A tyrosine on a loop, flanked in sequence by a glutamate and a glycine, is the landmark of this site. It belongs to the target, a putative Fe-Mo cluster-binding NifX family protein from Desulfallaceae, shown here as a sequence that may be just one domain. The binder was a helical miniprotein of 87 residues. Every structure and binding outcome described here came from computation, and none from experiment.

Target sequence: MKIALPHEYGYINQHFGRSKEFIIVELDEGQIANKRIVSAEQLQHNHEGLAGLLKGEQVDTVIVGGIGARALEPLKANGMQVVTGVSGKIDEVVIKFARGQLPTGSEACCSHHHGEHGHGCSH

Starting binder: SNHVSEREYFENLEMLERLARILKRNGRREVRERGMSPEVADSMIREIYRIMYNNLDRPSAGRRLRRLLRAAREGASLEEVLRLAEQ

Computed backbone of the complex, before any changes:
Amino acid sequence: MKIALPHEYGYINQHFGRSKEFIIVELDEGQIANKRIVSAEQLQHNHEGLAGLLKGEQVDTVIVGGIGARALEPLKANGMQVVTGVSGKIDEVVIKFARGQLPTGSEACCSHHHGEHGHGCSH
Amino acid sequence: SNHVSEREYFENLEMLERLARILKRNGRREVRERGMSPEVADSMIREIYRIMYNNLDRPSAGRRLRRLLRAAREGASLEEVLRLAEQ
């Protein structure tokens, strides 16, 4: 399976739509088979273009910090799963995900800490 | 598959992070002193980072990173460091 993370000098970039690059990680039976950075510099603010880039890399899951609904929709429309609310060093996050130790089932950032739980995320 | 050890991989990553810090400092100098666009400086530094990141597991990575670090510390331009990274 392949996962993608927006990257900024070793850390997850907290702004998916503004990220200038992504790390693409191929996992084979829970082991890292390959890691590489791909450029997204010509795609900032182009949510369909970003989703197209990741689809073309055959990404199955995108791991992000924050993501707005307009960026999230094209990813899901292209069949990708999205894990939100993640921060920290890329290599630590990838290891946790590969071991099944990263929280999953987050649908959108909107479920974060509000009791009533807004449904309009503006990330 | 011809990989470096896990220990060597993280040593290479540490060198790359160190290189990135030096290149950012040098880039600010090129912007200030040579009128280089901040966007161009950032783009060159990101390209150097990407080239080396994509090769951190290769046996030659440590040698290449030490060469880039030396050049950067000796004041080589971002263009010169990028050219070395592309070799």

That tyrosine is target Y9. Around it lie the target's loop residues E8, G10, K20 and E41, and strand residues that include H7, E21, I23 and the stretch from K35 to S39. Target D91 sits in a helix. The starting binder met this surface mainly with its second helix, through D42, I45, R46, Y49, R50, Y53 and N54, while its first helix contributed Y9, F10 and K24. Both chains therefore began with a Y9. Mutations always refer to the binder, and each round was compared with the current lead, initially the starting design.

## Round 1: R50V

The model said R50V weakened the interface with the target. Binder R50, in the second helix, had rested against target I37, whereas the valine variant could not be placed on the target with confidence. Arginine has a long hydrocarbon stem that can cover a nonpolar neighbor. Valine may have been too short to do so, and its branching also suits helices less well. The starting design remained the lead.

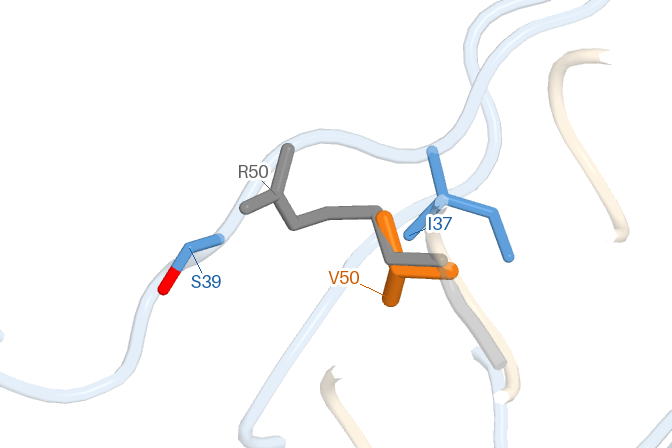
R50V is shown near target I37 and S39, with the old side chain in gray, the new one in orange and target residues in blue, as in all the close-ups. In every panel, a dashed line is a polar contact in that particular model; a bond that most other predictions lack is treated as absent in the text.

## Round 2: L13V

In the L13V mutant, predicted binding was roughly preserved. Leucine at this first-helix position only grazed target D91, and valine did the same. So marginal a contact probably had little to lose from a shorter side chain. The mutation was not carried forward.

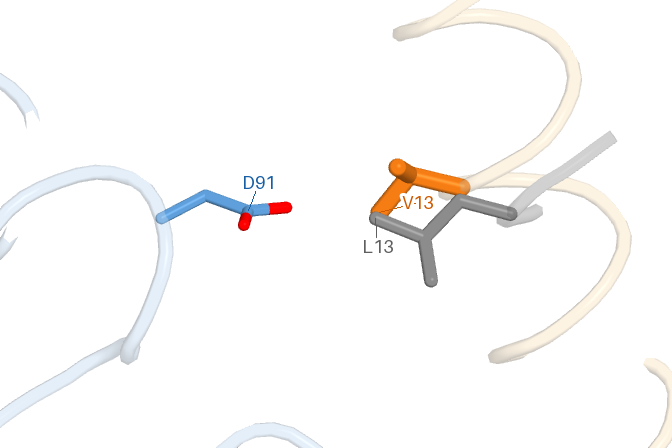
L13V is shown beside target D91.

## Round 3: F10Q

The computed binding call for F10Q was a gain. Binder F10, in the first helix, had leaned on target D91, while glutamine only brushed it. A carboxylate prefers water or polar partners to a nonpolar ring, so the benefit may have come from uncovering that charge. Less contact can evidently be favorable in the model. F10Q became the current lead.

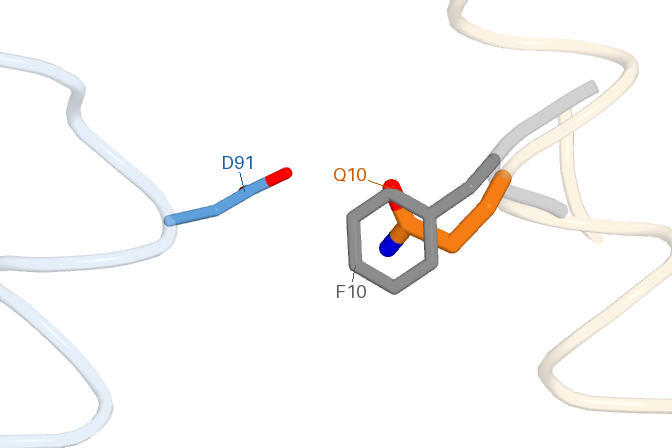
F10Q is shown next to target D91.

## Round 4: K24L/N54Y

The model predicted a weaker interface for K24L/N54Y. In the first helix, leucine lay against target Y9 as lysine had. In the second, tyrosine kept asparagine's contact with target R36 and its hydrogen bond to the backbone of target I37. Elsewhere, binder D42 was no longer close to the like-charged target E41, which should have done no harm. The contacts did not explain the decline, and neither mutation could be singled out. Both were dropped.

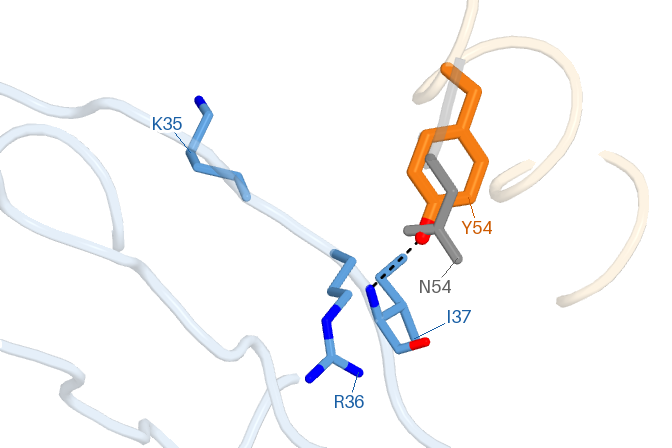
N54Y is shown with target K35, R36 and I37.

## Round 5: E11A/R58S

The E11A/R58S mutant was predicted to bind about as well as the current lead. Neither position 11, in the first helix, nor position 58, in a loop, touched the target consistently before or after, which probably accounts for the indifference. Binder D42 again lost its proximity to target E41, this time with no evident net effect. The lead was unchanged.

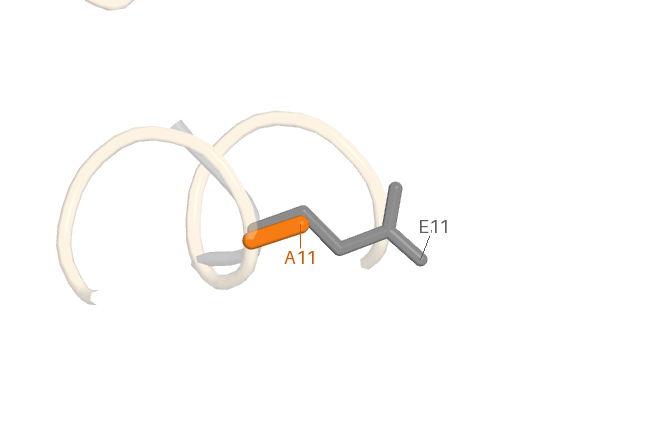
E11A is shown with no target residue near enough to be drawn.

## Round 6: D42L

For D42L, the predicted binding call was a loss. Binder D42, in the second helix, had formed a salt bridge with target K20, although it also sat near the negative target E41. Leucine gave up both interactions for a glancing touch on target Y9.

The effect spread one helical turn along, where binder R46 gained a salt bridge to target E41 but lost the one to target E21, along with its contact with target Y9. The aspartate thus seems to have both paired with the lysine and helped position the arginine. D42 was retained.

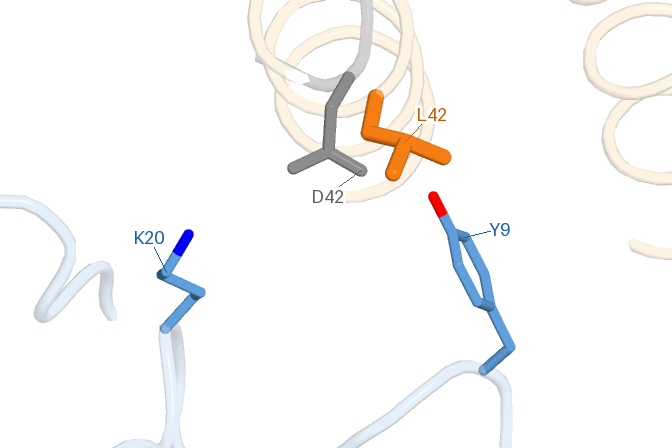
D42L is shown with target Y9 and K20.

## Round 7: N54Q

According to the model, N54Q weakened the interface. Glutamine still lay against target R36, but asparagine's hydrogen bond to the backbone of target I37 was gone. Both side chains end in an amide, and glutamine is just one methylene longer. A strand backbone has little freedom to adjust, so that extra length plausibly spoiled the geometry. The current lead kept N54.

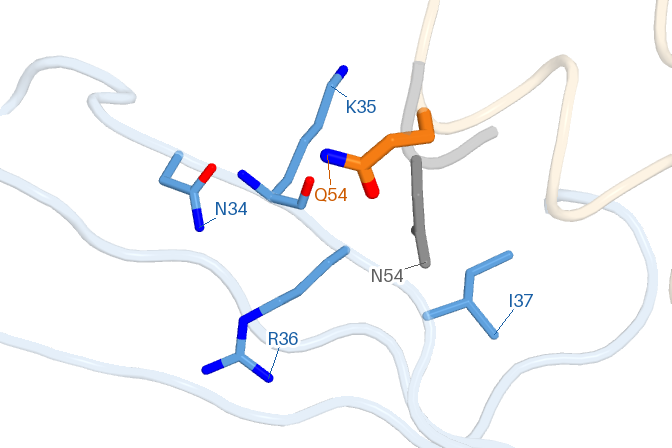
N54Q is shown alongside target N34, K35, R36 and I37.

## Round 8: E17S/I45V

With the E17S/I45V mutant, predicted binding was enhanced. Binder E17, in the first helix, had skimmed target G10, and serine made no lasting contact. In the second helix, valine sat against target Y9 as isoleucine had.

Removing a negative charge near the target's acidic loop may have helped, or the smaller valine may have let the ring settle more comfortably. The contacts did not decide the matter, and neither mutation was tested alone. Both joined F10Q in the current lead.

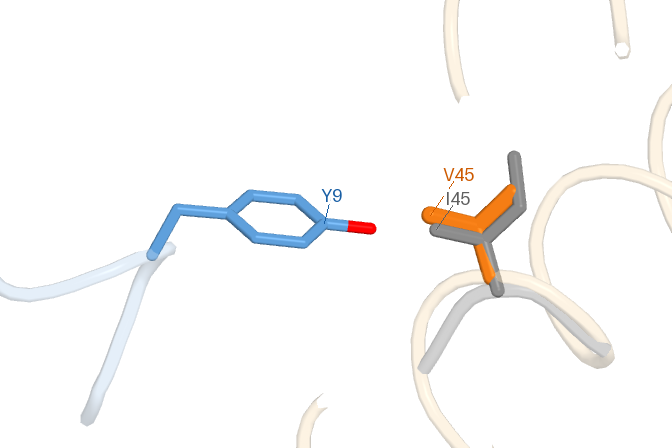
I45V is shown against target Y9.

## Round 9: Y9W

The binding call for Y9W, in the binder's first helix, was a predicted gain. The binder's tyrosine had both touched target K35 and hydrogen bonded to it. Tryptophan kept the contact without the hydrogen bond. Its broader ring system may have covered the lysine's hydrocarbon stem better, while an exposed hydrogen bond is often worth little because water can replace it. Y9W was added to the current lead.

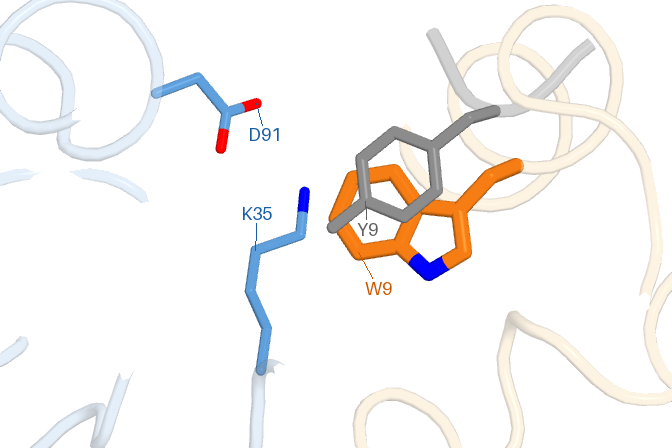
Binder mutation Y9W is shown with target K35 and D91.

## Round 10: D42E/N54H

The model said D42E/N54H weakened the interface greatly. Glutamate maintained the salt bridge to target K20. Histidine kept the contact with target R36 and the hydrogen bond to the backbone of target I37, and now also pressed against I37.

Other second-helix contacts rearranged. Binder Y49 gained a hydrogen bond to the backbone of target G10, and binder R50 gained a salt bridge to target E21, but binder R46 lost its salt bridge to target E8. The larger side chains may have nudged the helix out of its preferred seat, though the contacts hardly explained so steep a fall. The effect could not be assigned to either mutation, and neither was kept.

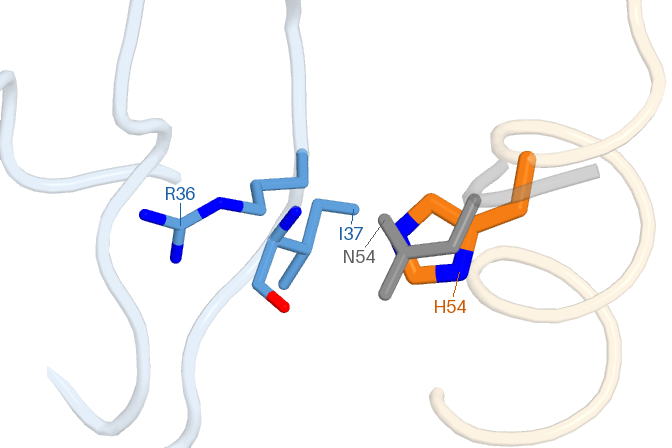
N54H is shown with target R36 and I37.

## Round 11: R46Y

The R46Y mutant had diminished predicted binding. From the second helix, R46 had formed salt bridges with target E8 and E21 and lain along target Y9 and K20, despite sharing the lysine's positive charge. Tyrosine touched target Y9, K20 and E21 but could form no salt bridge. Filling the space and removing the repulsion apparently did not make up for leaving the glutamates without this partner. R46 stayed.

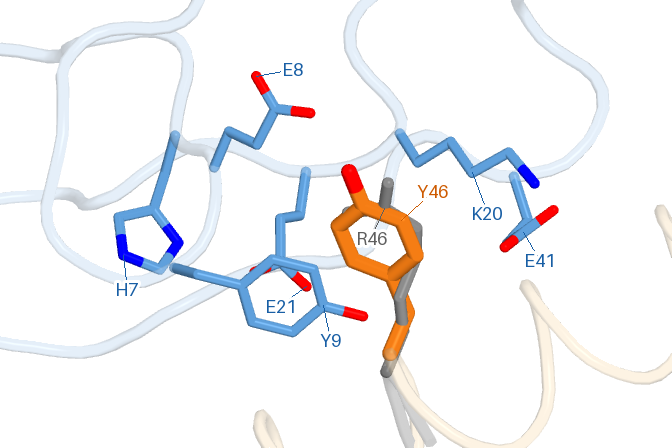
R46Y is shown among target H7, E8, Y9, K20, E21 and E41.

## Round 12: R46N/Y53A

The computed call for R46N/Y53A was a large loss of binding. The model found no reliable arrangement for the complex, so there were no new contacts to inspect. Asparagine lacks the charge and reach with which binder R46 had engaged target E8 and E21. Alanine removed the ring of binder Y53, which in the current lead spread from the second helix across target I23, K35, R36 and I37. Either change could have been costly, and the pair was discarded.

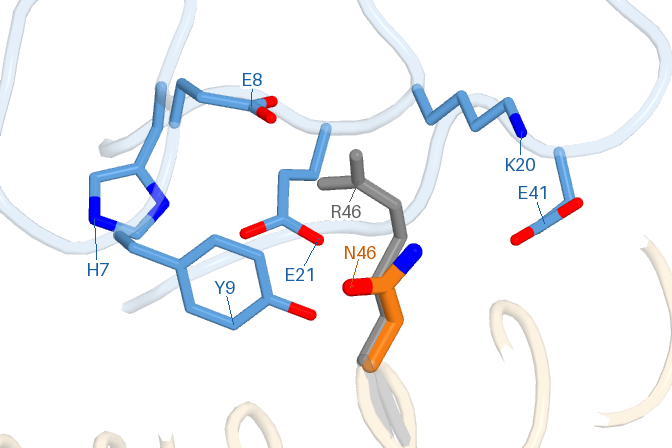
R46N is shown with target H7, E8, Y9, K20, E21 and E41, with the variant laid onto the earlier design's pose.

## Round 13: K24W

In the model, K24W weakened the interface with the target. Binder K24 had rested against target Y9, but tryptophan made no persistent contact with the target. A flexible lysine can drape along an aromatic ring, whereas the rigid, bulky indole may not have fitted there. The lysine was retained.

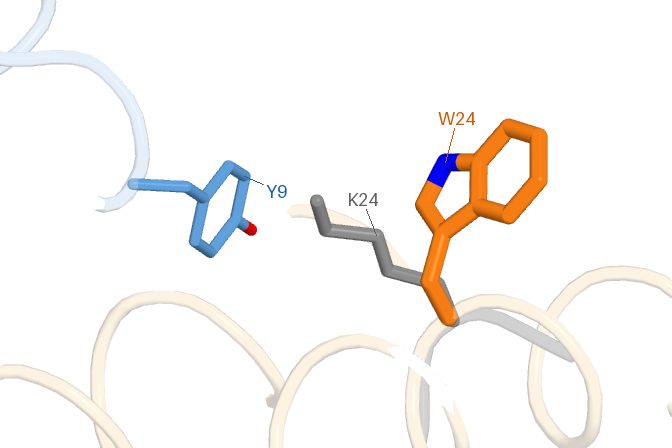
K24W is shown near target Y9.

## Round 14: K24H/R46N

For the K24H/R46N mutant, predicted binding was sharply diminished, and its placement on the target was again uncertain. The mutations replaced the binder lysine that touched target Y9 and the arginine that bridged target E8 and E21. R46N was shared with round 12, which makes it a reasonable suspect, but it was never tested alone, and position 24 had also proved sensitive. The lead stood.

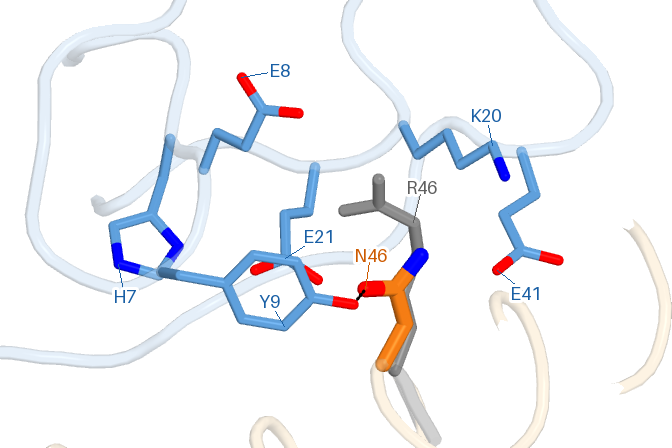
R46N is shown amid target H7, E8, Y9, K20, E21 and E41.

## Round 15: Q10D/Y49F

The binding call for Q10D/Y49F was a large predicted loss. Where binder Q10 had lightly touched target D91, aspartate placed one negative charge near another. In the second helix, phenylalanine preserved the contacts of binder Y49 with target H7, Y9 and I37. Charge repulsion was the more visible explanation, but a cost from removing the tyrosine hydroxyl could not be excluded. Neither mutation was carried forward.

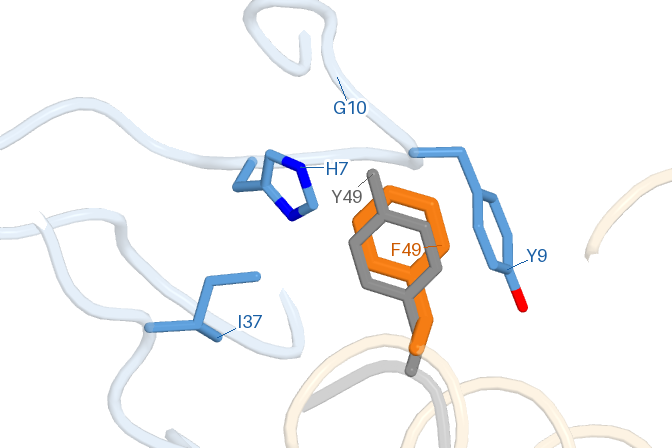
Y49F is shown with target H7, Y9, G10 and I37.

## Round 16: Y49D

The model said Y49D left the interface far weaker. The tyrosine had spanned target H7, Y9 and I37. Of these, aspartate reached only Y9, and it brought a negative charge close to target E21. Binder R46 also lost its salt bridge to that glutamate. Lost ring contacts and a disturbed charge network probably both contributed. Y49 was kept.

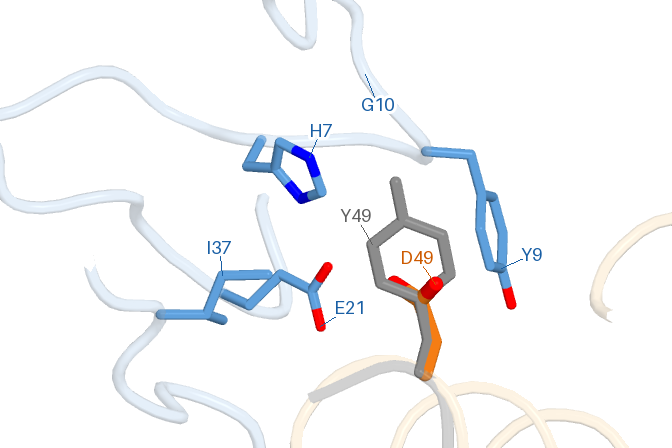
Y49D is shown with target H7, Y9, G10, E21 and I37.

## The final design

The best design overall was the lead from round 9, carrying Y9W/F10Q/E17S/I45V. It was predicted to bind far better than the starting design, with a confidently modelled interface.

Final binder: SNHVSEREWQENLEMLSRLARILKRNGRREVRERGMSPEVADSMVREIYRIMYNNLDRPSAGRRLRRLLRAAREGASLEEVLRLAEQ

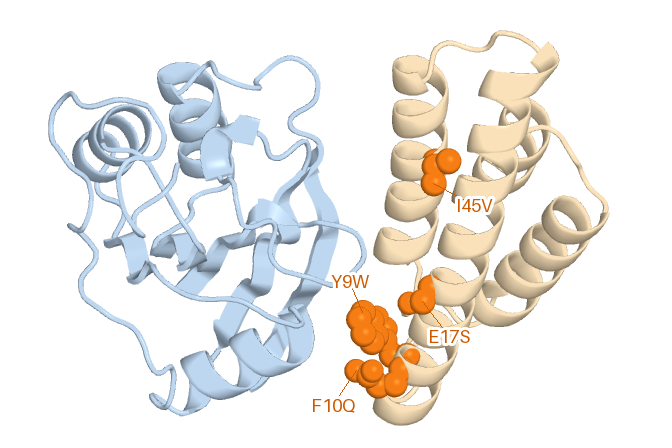
The whole final complex is shown with the target in pale blue, the binder in pale orange and the side chains that differ from the start as orange spheres.

## What this target wants from a binder

The predictions favor a second helix that matches the target's charges and covers its nonpolar surface. That means an arginine at binder position 46 for target E8 and E21, an aspartate at 42 for target K20, and an aromatic ring at 49 across target H7, Y9 and I37, with tyrosine the supported choice. Along the strand, they favor a long side chain at 50, where arginine finally touched target I37 and S39, and a compact asparagine at 54 for the backbone of target I37. Binder Y53 covered much of this region, though its contribution was never isolated.

Around target Y9, the final model placed binder A20, the flexible K24 and the small nonpolar V45, the last adopted only together with S17. The predictions also favor tryptophan at binder position 9, against target K35, and a neutral polar residue at 10, near target D91. Binder positions 11, 13 and 58 tolerated the changes tried.

The predictions argue against an acid at 49 and probably at 10, against removing the charge at 42 or 46, and against valine at 50 or tryptophan at 24. Every variant with a larger side chain at 54 also fared worse in the model, even when the backbone hydrogen bond survived, although only glutamine was tested alone.